Designing an antibody Fv against a HEAT-repeat lyase

The target is a lyase containing HEAT-repeat domain protein from Burkholderiales, possibly one domain of it.

Target sequence: MQEADNSKIRDLLWLNLQESEDDVRGEALMGLAFRKDKRIIPVLLELLDDDCRIFELNAAESIASPLLLERLNTIEKSVAGDDSIDSYWYRCLVDAIAKCSHTHIQEQPSLLGT

Starting Fv, numbered sequentially along each chain: VH: QVQLQESGAEVMKPGASVKISCKATGYTPFSRKMEWVKQRPGHGLEWIGEILSILGGSYYNEKFKGKATFTADTSSNTAYMQLSSLTSEDSAVYYCARRYNMEYYWGQGTTLTVSS VL: DIELTQSPATLSVTPGDSVSLSCRASQSIKRRLHWYQQKSHESPRLLIKYAKRLVSGIPSRFSGSGSGTDFTLSINSVETEDFGMYFCQQSQNYRTTFGGGTKLEIK

Backbone model:
Amino acid sequence: MQEADNSKIRDLLWLNLQESEDDVRGEALMGLAFRKDKRIIPVLLELLDDDCRIFELNAAESIASPLLLERLNTIEKSVAGDDSIDSYWYRCLVDAIAKCSHTHIQEQPSLLGT
Amino acid sequence: QVQLQESGAEVMKPGASVKISCKATGYTPFSRKMEWVKQRPGHGLEWIGEILSILGGSYYNEKFKGKATFTADTSSNTAYMQLSSLTSEDSAVYYCARRYNMEYYWGQGTTLTVSS
Amino acid sequence: DIELTQSPATLSVTPGDSVSLSCRASQSIKRRLHWYQQKSHESPRLLIKYAKRLVSGIPSRFSGSGSGTDFTLSINSVETEDFGMYFCQQSQNYRTTFGGGTKLEIK
Repeated sequence: MQEADNSKIRDLLWLNLQESEDDVRGEALMGLAFRKDKRIIPVLLELLDDDCRIFELNAAESIASPLLLERLNTIEKSVAGDDSIDSYWYRCLVDAIAKCSHTHIQEQPSLLGT
Repeated sequence: QVQLQESGAEVMKPGASVKISCKATGYTPFSRKMEWVKQRPGHGLEWIGEILSILGGSYYNEKFKGKATFTADTSSNTAYMQLSSLTSEDSAVYYCARRYNMEYYWGQGTTLTVSS
Repeated sequence: DIELTQSPATLSVTPGDSVSLSCRASQSIKRRLHWYQQKSHESPRLLIKYAKRLVSGIPSRFSGSGSGTDFTLSINSVETEDFGMYFCQQSQNYRTTFGGGTKLEIK
């Protein structure tokens, strides 16, 4: 019941990623990230750069996957200390790095021990 | 060293359709975002739209809905743009362009001439 | 869609002059504006991204300024290789747009 409903909701959100409207696509990305739909991880790896939208950074924070860390850290190094970068955008980037790092620590210690 | 290679120049009759290709070469591990841009002589650049093939979606400038159709072949790392119902207004240079790894790459341009 | 209006349409100058090119957005795009140069028969070349961030390999005589709706590309002491077209582009939303261009030509 609950899994079937979640899968149907995630499929509808996935279709909305194809919409041209910024808020519709951004909300779909956020909705999938909140539901931990790992299909968005390769999508985020394509979309994340030094000019990406706040939606992509917030989705990265919400999905919280260590697979995003290398890309996020590369972006941070490229923009660190650049006063042309919006401060709210930079804070969102740092928050995404923190969440992906925290999840990495919590999820990986047992796997590394095995 | 991503490179974008577009198909060669085309001469077409009004009412025809044409398909322009853009092949990406070099390292592109998470590829398949491609943008398309039109430039008529003496005019500015016009963004036609983009394909993000990992999503199966294409996003068009409203002006080009019904005119342009994007497809991609992920196995060959090639994007395509089809232009339908050609008129003299479609005579232009068409560029593909791609943002990858914080760099922005452009194809060499495909010249389309529509004449009777 | 966000419209970008570039002015002037044509700017005729002598090498050594300093010039400013304007790009105005129909609504706030914060700092998500990028400047391109296009020489005759060439693909566009990115000069400046995020309003003022100079791209690696671009001469320091190029600079950008502005935020919100009003943006300027400045060329300090124009050189002969600088003549050509200049375009602005916005990336504030997924539906990006370009300005109409400014032609920089020799007087």

Every structure and outcome here is a computed prediction, and none is a laboratory measurement.

1. Heavy R99K + light R32F + light Q92V leaves the modelled chance of binding about the same. Heavy Lys99 keeps arginine's salt bridges to target Asp49, Asp50 and Asp51, so either cation seems to suit this acidic loop. Light Phe32 rests against target Asp51, giving up a salt bridge and hydrogen bonds but also removing a positive charge from beside target Arg53. Light Val92 loses the backbone hydrogen bond to that arginine. Losses and relief may cancel. The starting design remains the current lead.

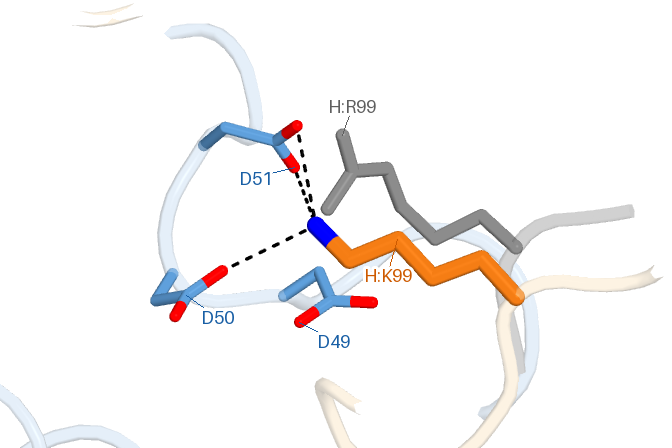
Heavy R99K beside target Asp49, Asp50 and Asp51, with the old side chain gray, the new one orange and target residues blue. Throughout, dashed lines are the polar contacts of just the one model drawn; only those that persist from model to model count as bonds in the text.

2. With heavy R99L, the Fv is less likely to bind, by the model. Arg99 in the CDR-H3 loop pairs with target Asp49, Asp50 and Asp51, whereas the leucine variant cannot be placed on the target with confidence. Since lysine is tolerated, the likely problem is an uncharged, greasy side chain facing clustered carboxylates. Arg99 stays.

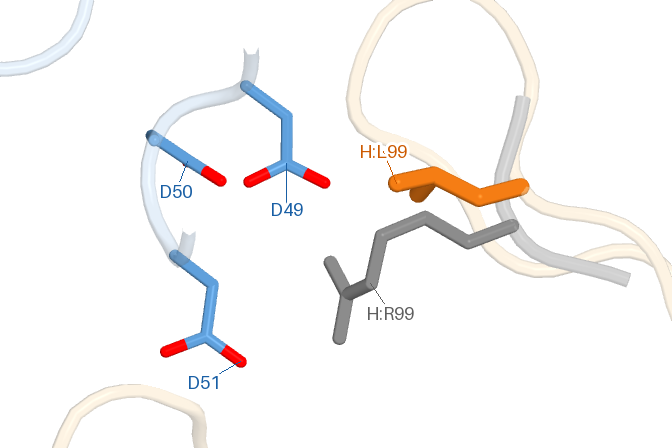
Heavy R99L with target Asp49, Asp50 and Asp51.

3. Heavy L55F + light Y94G lowers the predicted likelihood of binding. In CDR-H2, heavy Phe55 keeps leucine's contacts with target Trp14, Leu17 and Val43. In CDR-L3, light Gly94 only grazes the surface where tyrosine lies against target Asp22, Arg25, Arg53 and Glu56, and the hydrogen bonds to Asp22 and Glu56 vanish. Losing that ring is a plausible cause, though the bulkier Phe55 may also count. Neither substitution is kept.

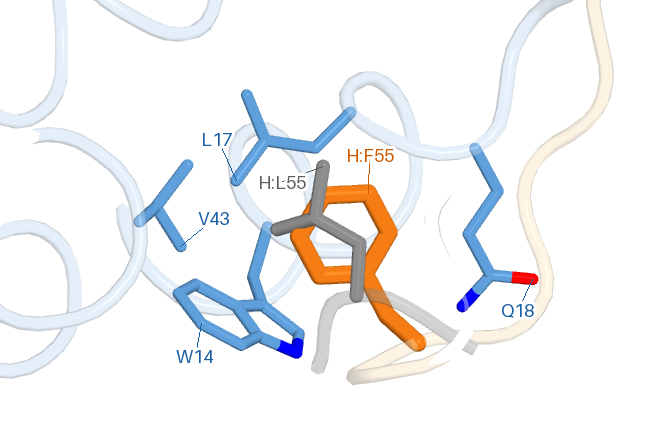
Heavy L55F with target Trp14, Leu17, Gln18 and Val43.

4. Heavy K33R + heavy L52I is more likely to bind, by the model. Heavy Arg33 in CDR-H1 touches target Glu46, as lysine does. Heavy Ile52 in CDR-H2 trades leucine's packing against target Leu47 for glancing contact with Leu47 and Arg25. Arginine's broad charged tip may suit the nearby glutamate, but the contacts do not explain the gain. This variant becomes the current lead.

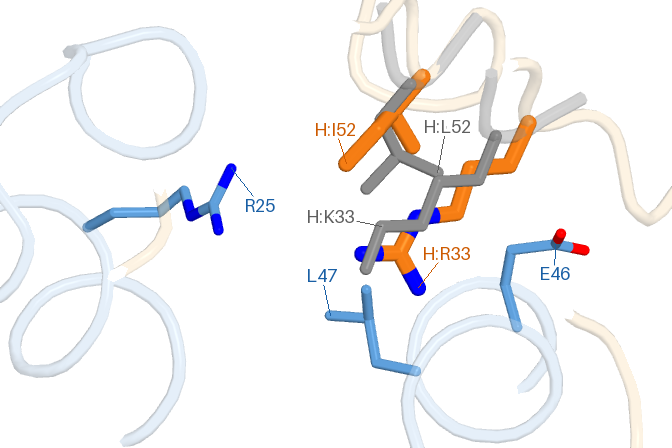
Heavy K33R + heavy L52I with target Arg25, Glu46 and Leu47.

5. Heavy I52L makes little difference to the prediction. Isoleucine brushes target Arg25 and Leu47, and the restored leucine brushes Arg25 and Glu46. This variant is simply the starting design with Arg33, so matching the current lead suggests that Arg33 supplies the preceding gain. The lead keeps Ile52.

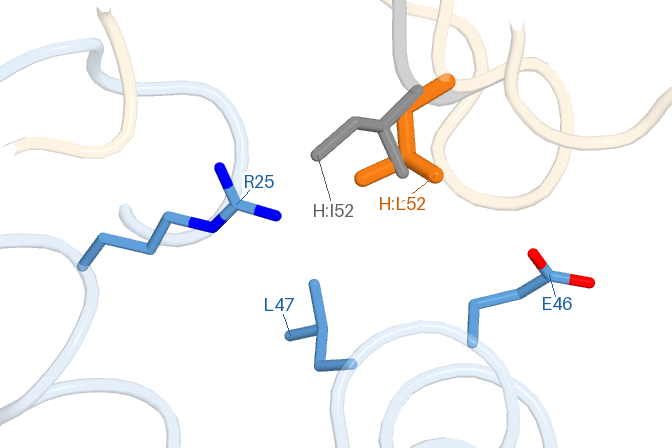
Heavy I52L with target Arg25, Glu46 and Leu47.

6. By the model, heavy L55V is more likely to bind. Valine retains leucine's contacts with target Leu17 and Val43 and the backbone hydrogen bond to Gln18, and it picks up Trp14, which leucine misses in the current lead. A short, branched hydrocarbon may let the loop settle more closely onto this hydrophobic helical surface. Val55 is carried forward.

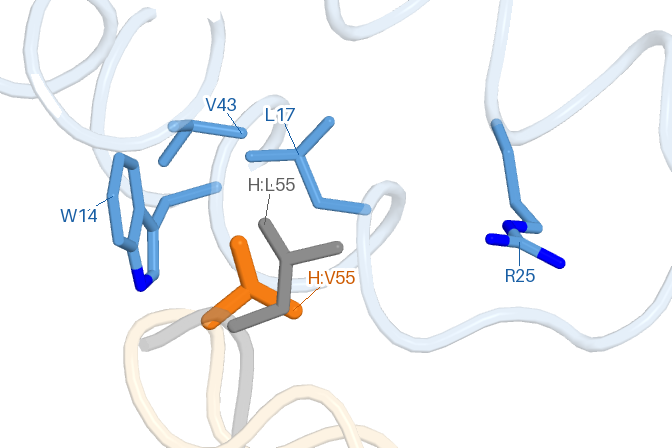
Heavy L55V with target Trp14, Leu17, Arg25 and Val43.

7. Heavy R98P gives an Fv that the model finds less likely to bind. Arg98, at the base of CDR-H3, forms a salt bridge with target Glu46, while proline makes no lasting contact. Further along the loop, heavy Tyr100 leaves target Glu46 and heavy Met102 leaves target Asp50. Proline probably costs both a charge pair and the loop's shape, because its ring restricts the backbone. Arg98 is retained.

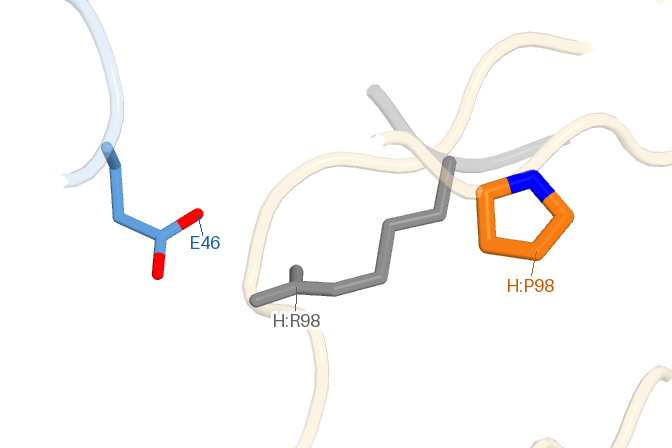
Heavy R98P with target Glu46.

8. For heavy Y59R, the predicted chance of binding holds steady. Tyr59 in CDR-H2 hydrogen-bonds to the backbone of target Leu17 and lies along Gln18, Glu19, Ser20 and Arg25. Arginine instead bonds to the backbone of target Ser20 and pairs with Asp22, at the price of approaching the like-charged Arg25. This looks like an even exchange, and the lead keeps tyrosine.

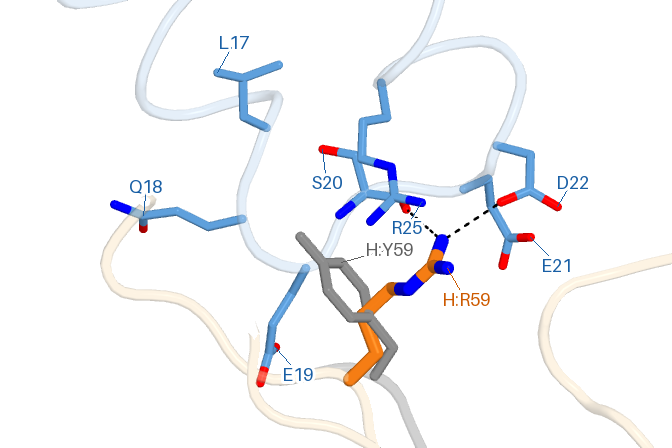
Heavy Y59R with target Leu17 through Asp22, and Arg25.

9. Heavy I54T + heavy Y100R + light Y50G is about as likely to bind as the current lead, by the model. Heavy Thr54 skims target Val43 and its surroundings, where isoleucine sits more firmly. Heavy Arg100 gives up tyrosine's contact with target Glu46 and nears the positive Arg71. Light Gly50 loses contact with target Asp51 and Ile85. Elsewhere, heavy Glu50 gains a salt bridge to target Arg25 and heavy Val55 a backbone hydrogen bond to target Trp14, which may compensate. The lead is unchanged.

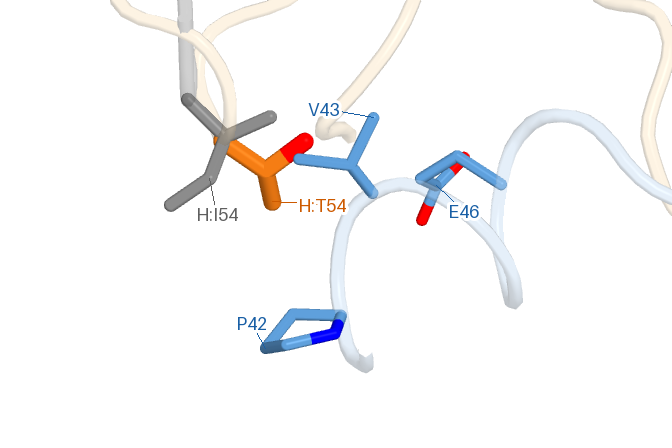
Heavy I54T with target Pro42, Val43 and Glu46.

10. Light S91Y has no clear effect on predicted binding. Serine in CDR-L3 hydrogen-bonds to target Asp51, and tyrosine leans against that residue instead. The site apparently has room for a ring, with the added contact perhaps replacing the lost bond. Ser91 stays.

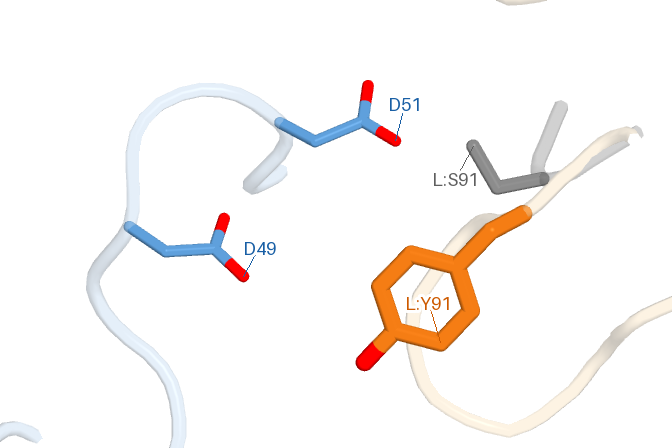
Light S91Y with target Asp49 and Asp51.

11. The model rates heavy Y59K + light Q92R + light Y94R as less likely to bind. Heavy Lys59 loses tyrosine's broad contact and only just reaches target Asp22. Light Arg92 swaps a backbone hydrogen bond to target Arg53 for a salt bridge to Asp51. Light Arg94 pairs with target Asp22 but loses the hydrogen bond to Glu56 and sits near Arg25. The Fv also shifts on the target. New charge pairs seem a poor replacement for both tyrosines on this surface of mixed charge, although no substitution is isolated. None is kept.

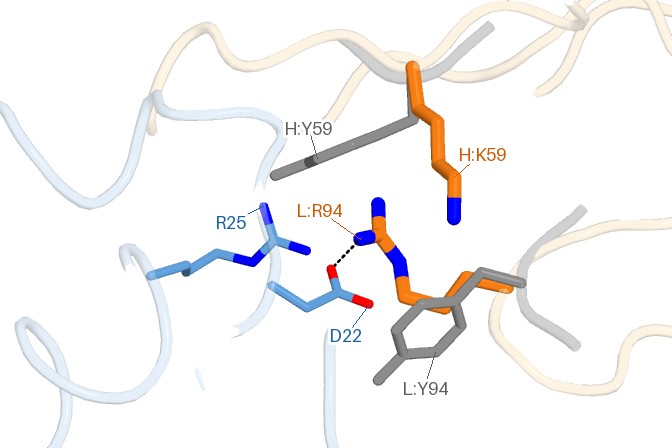
Light Y94R + heavy Y59K with target Asp22 and Arg25, the old binder overlaid on the new pose.

12. Heavy S31G + heavy Y59A + light R31Y reduces the modelled chance of binding. Heavy Gly31 bonds to target Glu46 through its backbone, in place of serine's hydrogen bond and packing. Heavy Ala59 reaches only target Ser20, losing the rest of tyrosine's footprint. Light Tyr31 still touches target Ser84 but lacks arginine's hydrogen bond to its backbone. Shortening heavy residue 59 removes the most contact and may matter most, but the effects cannot be separated. The current lead stands.

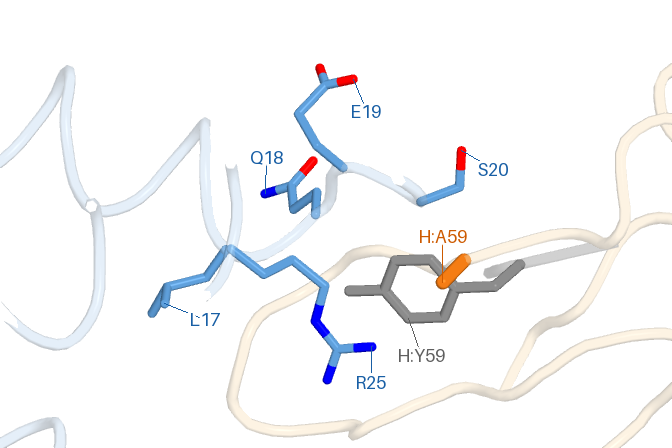
Heavy Y59A with target Leu17, Gln18, Glu19, Ser20 and Arg25.

13. Heavy I52L + heavy S53T + light R95S is, by the model, more likely to bind. Heavy Leu52 nestles against target Leu47, which isoleucine only brushes. Heavy residue 53 makes no steady contact as either serine or threonine. Light Ser95 adds a backbone hydrogen bond to target Asp22, where arginine has none. CDR-H3 also rearranges: heavy Arg99 loses its salt bridge to target Asp49, heavy Tyr100 moves from target Glu46 to Asp49, and heavy Asn101 leaves target Arg71 to hydrogen-bond with Asp49 and Asp50. I52L alone is neutral in variant 5, so the other substitutions or the combination may be responsible. All enter the current lead.

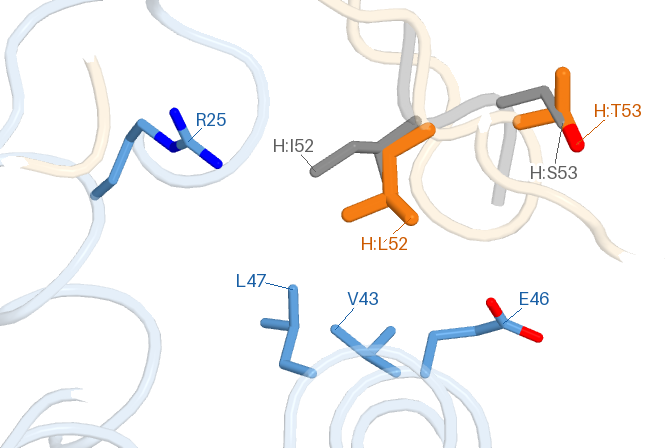
Heavy I52L + heavy S53T with target Arg25, Val43, Glu46 and Leu47.

14. With heavy V55T + heavy Y100G + light R53T, predicted binding becomes far less likely. Heavy Thr55 leaves valine's site at target Trp14, Leu17, Gln18 and Val43, touching Pro42 and hydrogen-bonding to Glu46 instead. Heavy Gly100 loses contact with target Asp49. Light Thr53 in CDR-L2 bonds to target Ser84, forfeiting arginine's salt bridge to Asp82 and hydrogen bond to the Ser78 backbone. The whole Fv moves, probably because several anchors weaken together, including one where a hydroxyl replaces a methyl on a hydrophobic patch. The variant is dropped.

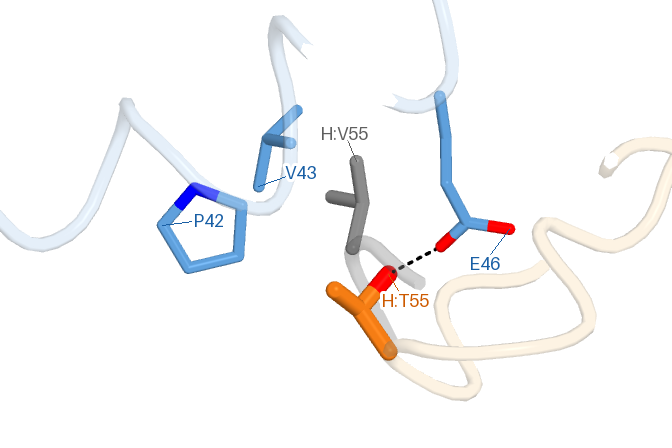
Heavy V55T with target Pro42, Val43 and Glu46, the old binder overlaid on the new pose.

15. Heavy S31F + heavy R32Y is less likely to bind, by the model. In CDR-H1, heavy Phe31 makes no steady contact, like the serine it replaces, while heavy Tyr32 lies closer against target Glu46 than arginine does. Across the interface, light Tyr94 loses contact with target Arg53, Phe55 and Glu56. That distant loss, or removing a cation near Glu46, may explain the decline. Neither substitution is carried forward.

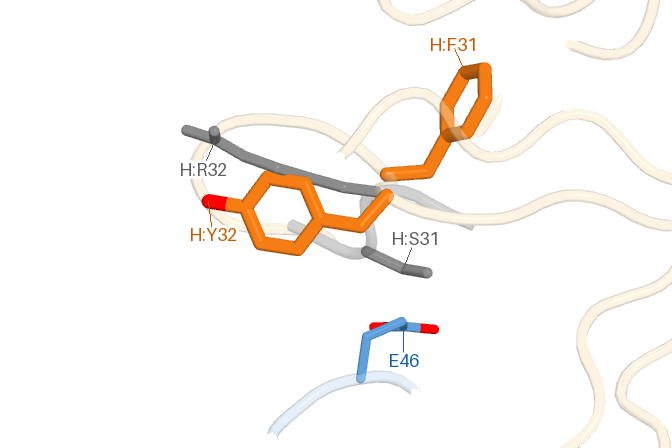
Heavy R32Y + heavy S31F with target Glu46.

16. Heavy I54G makes binding much less likely in the model. Ile54 in CDR-H2 covers target Pro42 and Val43, whereas glycine offers only a backbone hydrogen bond to Glu46. Neighboring heavy Val55 loses its bond to target Gln18, and new salt bridges from heavy Arg99 to target Asp49 and Asp51 do not make up the loss. Because threonine is tolerated in variant 9, this position seems to need a side chain that covers the patch or steadies the loop, though not necessarily isoleucine. Ile54 remains.

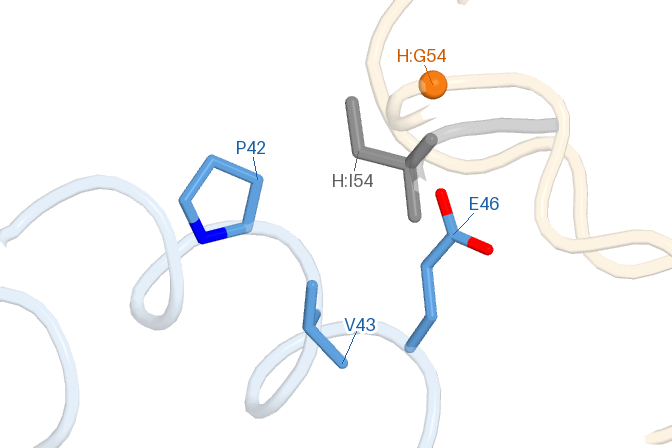
Heavy I54G with target Pro42, Val43 and Glu46.

17. After heavy M102K, the Fv is less likely to bind, by the model. Methionine in CDR-H3 rests against target Asp51, but lysine turns to Thr74 and forms no salt bridge. Heavy Tyr100 and Asn101 also lose their hold on target Asp49 and Asp50. The added charge appears to disturb the loop's fit even though acidic partners are close by. Met102 is kept.

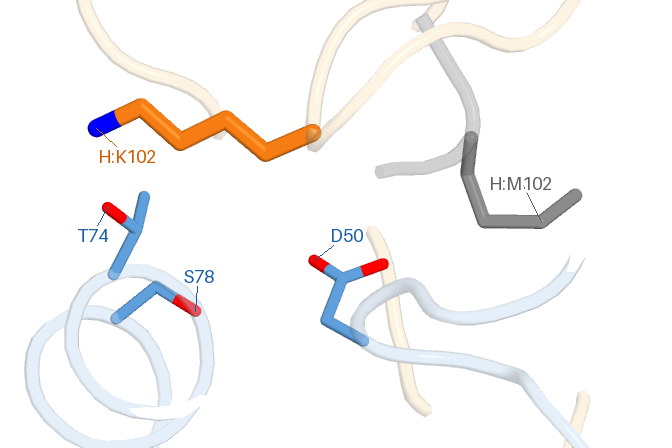
Heavy M102K with target Asp50, Thr74 and Ser78, the old binder overlaid on the new pose.

The best design overall is variant 13, which differs from the start by heavy K33R + heavy S53T + heavy L55V + light R95S. By the model, it is far more likely to bind than the starting Fv, and its interface is predicted with confidence.

Final sequence: VH: QVQLQESGAEVMKPGASVKISCKATGYTPFSRRMEWVKQRPGHGLEWIGEILTIVGGSYYNEKFKGKATFTADTSSNTAYMQLSSLTSEDSAVYYCARRYNMEYYWGQGTTLTVSS VL: DIELTQSPATLSVTPGDSVSLSCRASQSIKRRLHWYQQKSHESPRLLIKYAKRLVSGIPSRFSGSGSGTDFTLSINSVETEDFGMYFCQQSQNYSTTFGGGTKLEIK

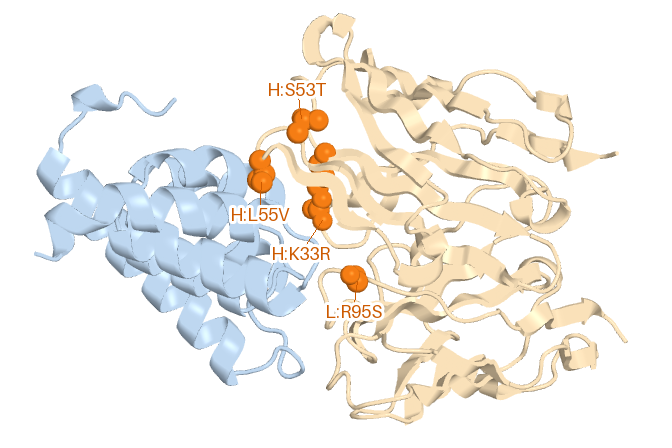
The final complex, with the target pale blue, the binder pale orange and side chains that differ from the start as orange spheres.

On the target's hydrophobic surface at Trp14, Leu17, Pro42, Val43 and Leu47, the predictions favor compact aliphatic side chains from CDR-H2: leucine or isoleucine at heavy 52, a branched residue at heavy 54 and valine at heavy 55. Around target Glu46, they favor arginine at heavy 33 and 98.

The target's acidic Asp49 to Asp51 loop suits a mix of cations and neutral partners. In the final model, light Arg32 and Lys49 supply salt bridges, light Tyr50, light Ser91 and heavy Asn101 supply hydrogen bonds, and heavy Tyr100 and Met102 supply packing, though several of these tolerate replacement. A cation at heavy 99 is favored on the evidence of the early variants, although it makes no steady contact in the final model. Nearby, light Arg53 pairs with target Asp82.

At the mixed charges of target Asp22, Arg25, Arg53 and Glu56, the predictions favor tyrosine at light 94 and a long side chain, tyrosine or arginine, at heavy 59. The best design also has heavy Glu50 paired with target Arg25, and light Ser95 bonded through its backbone to target Asp22.

The clearest things to avoid, by the model, are glycine at heavy 54, proline at heavy 98, leucine at heavy 99 and lysine at heavy 102. Although the target is acidic, the predictions favor positive charge only at particular positions, and only where the surrounding packing survives.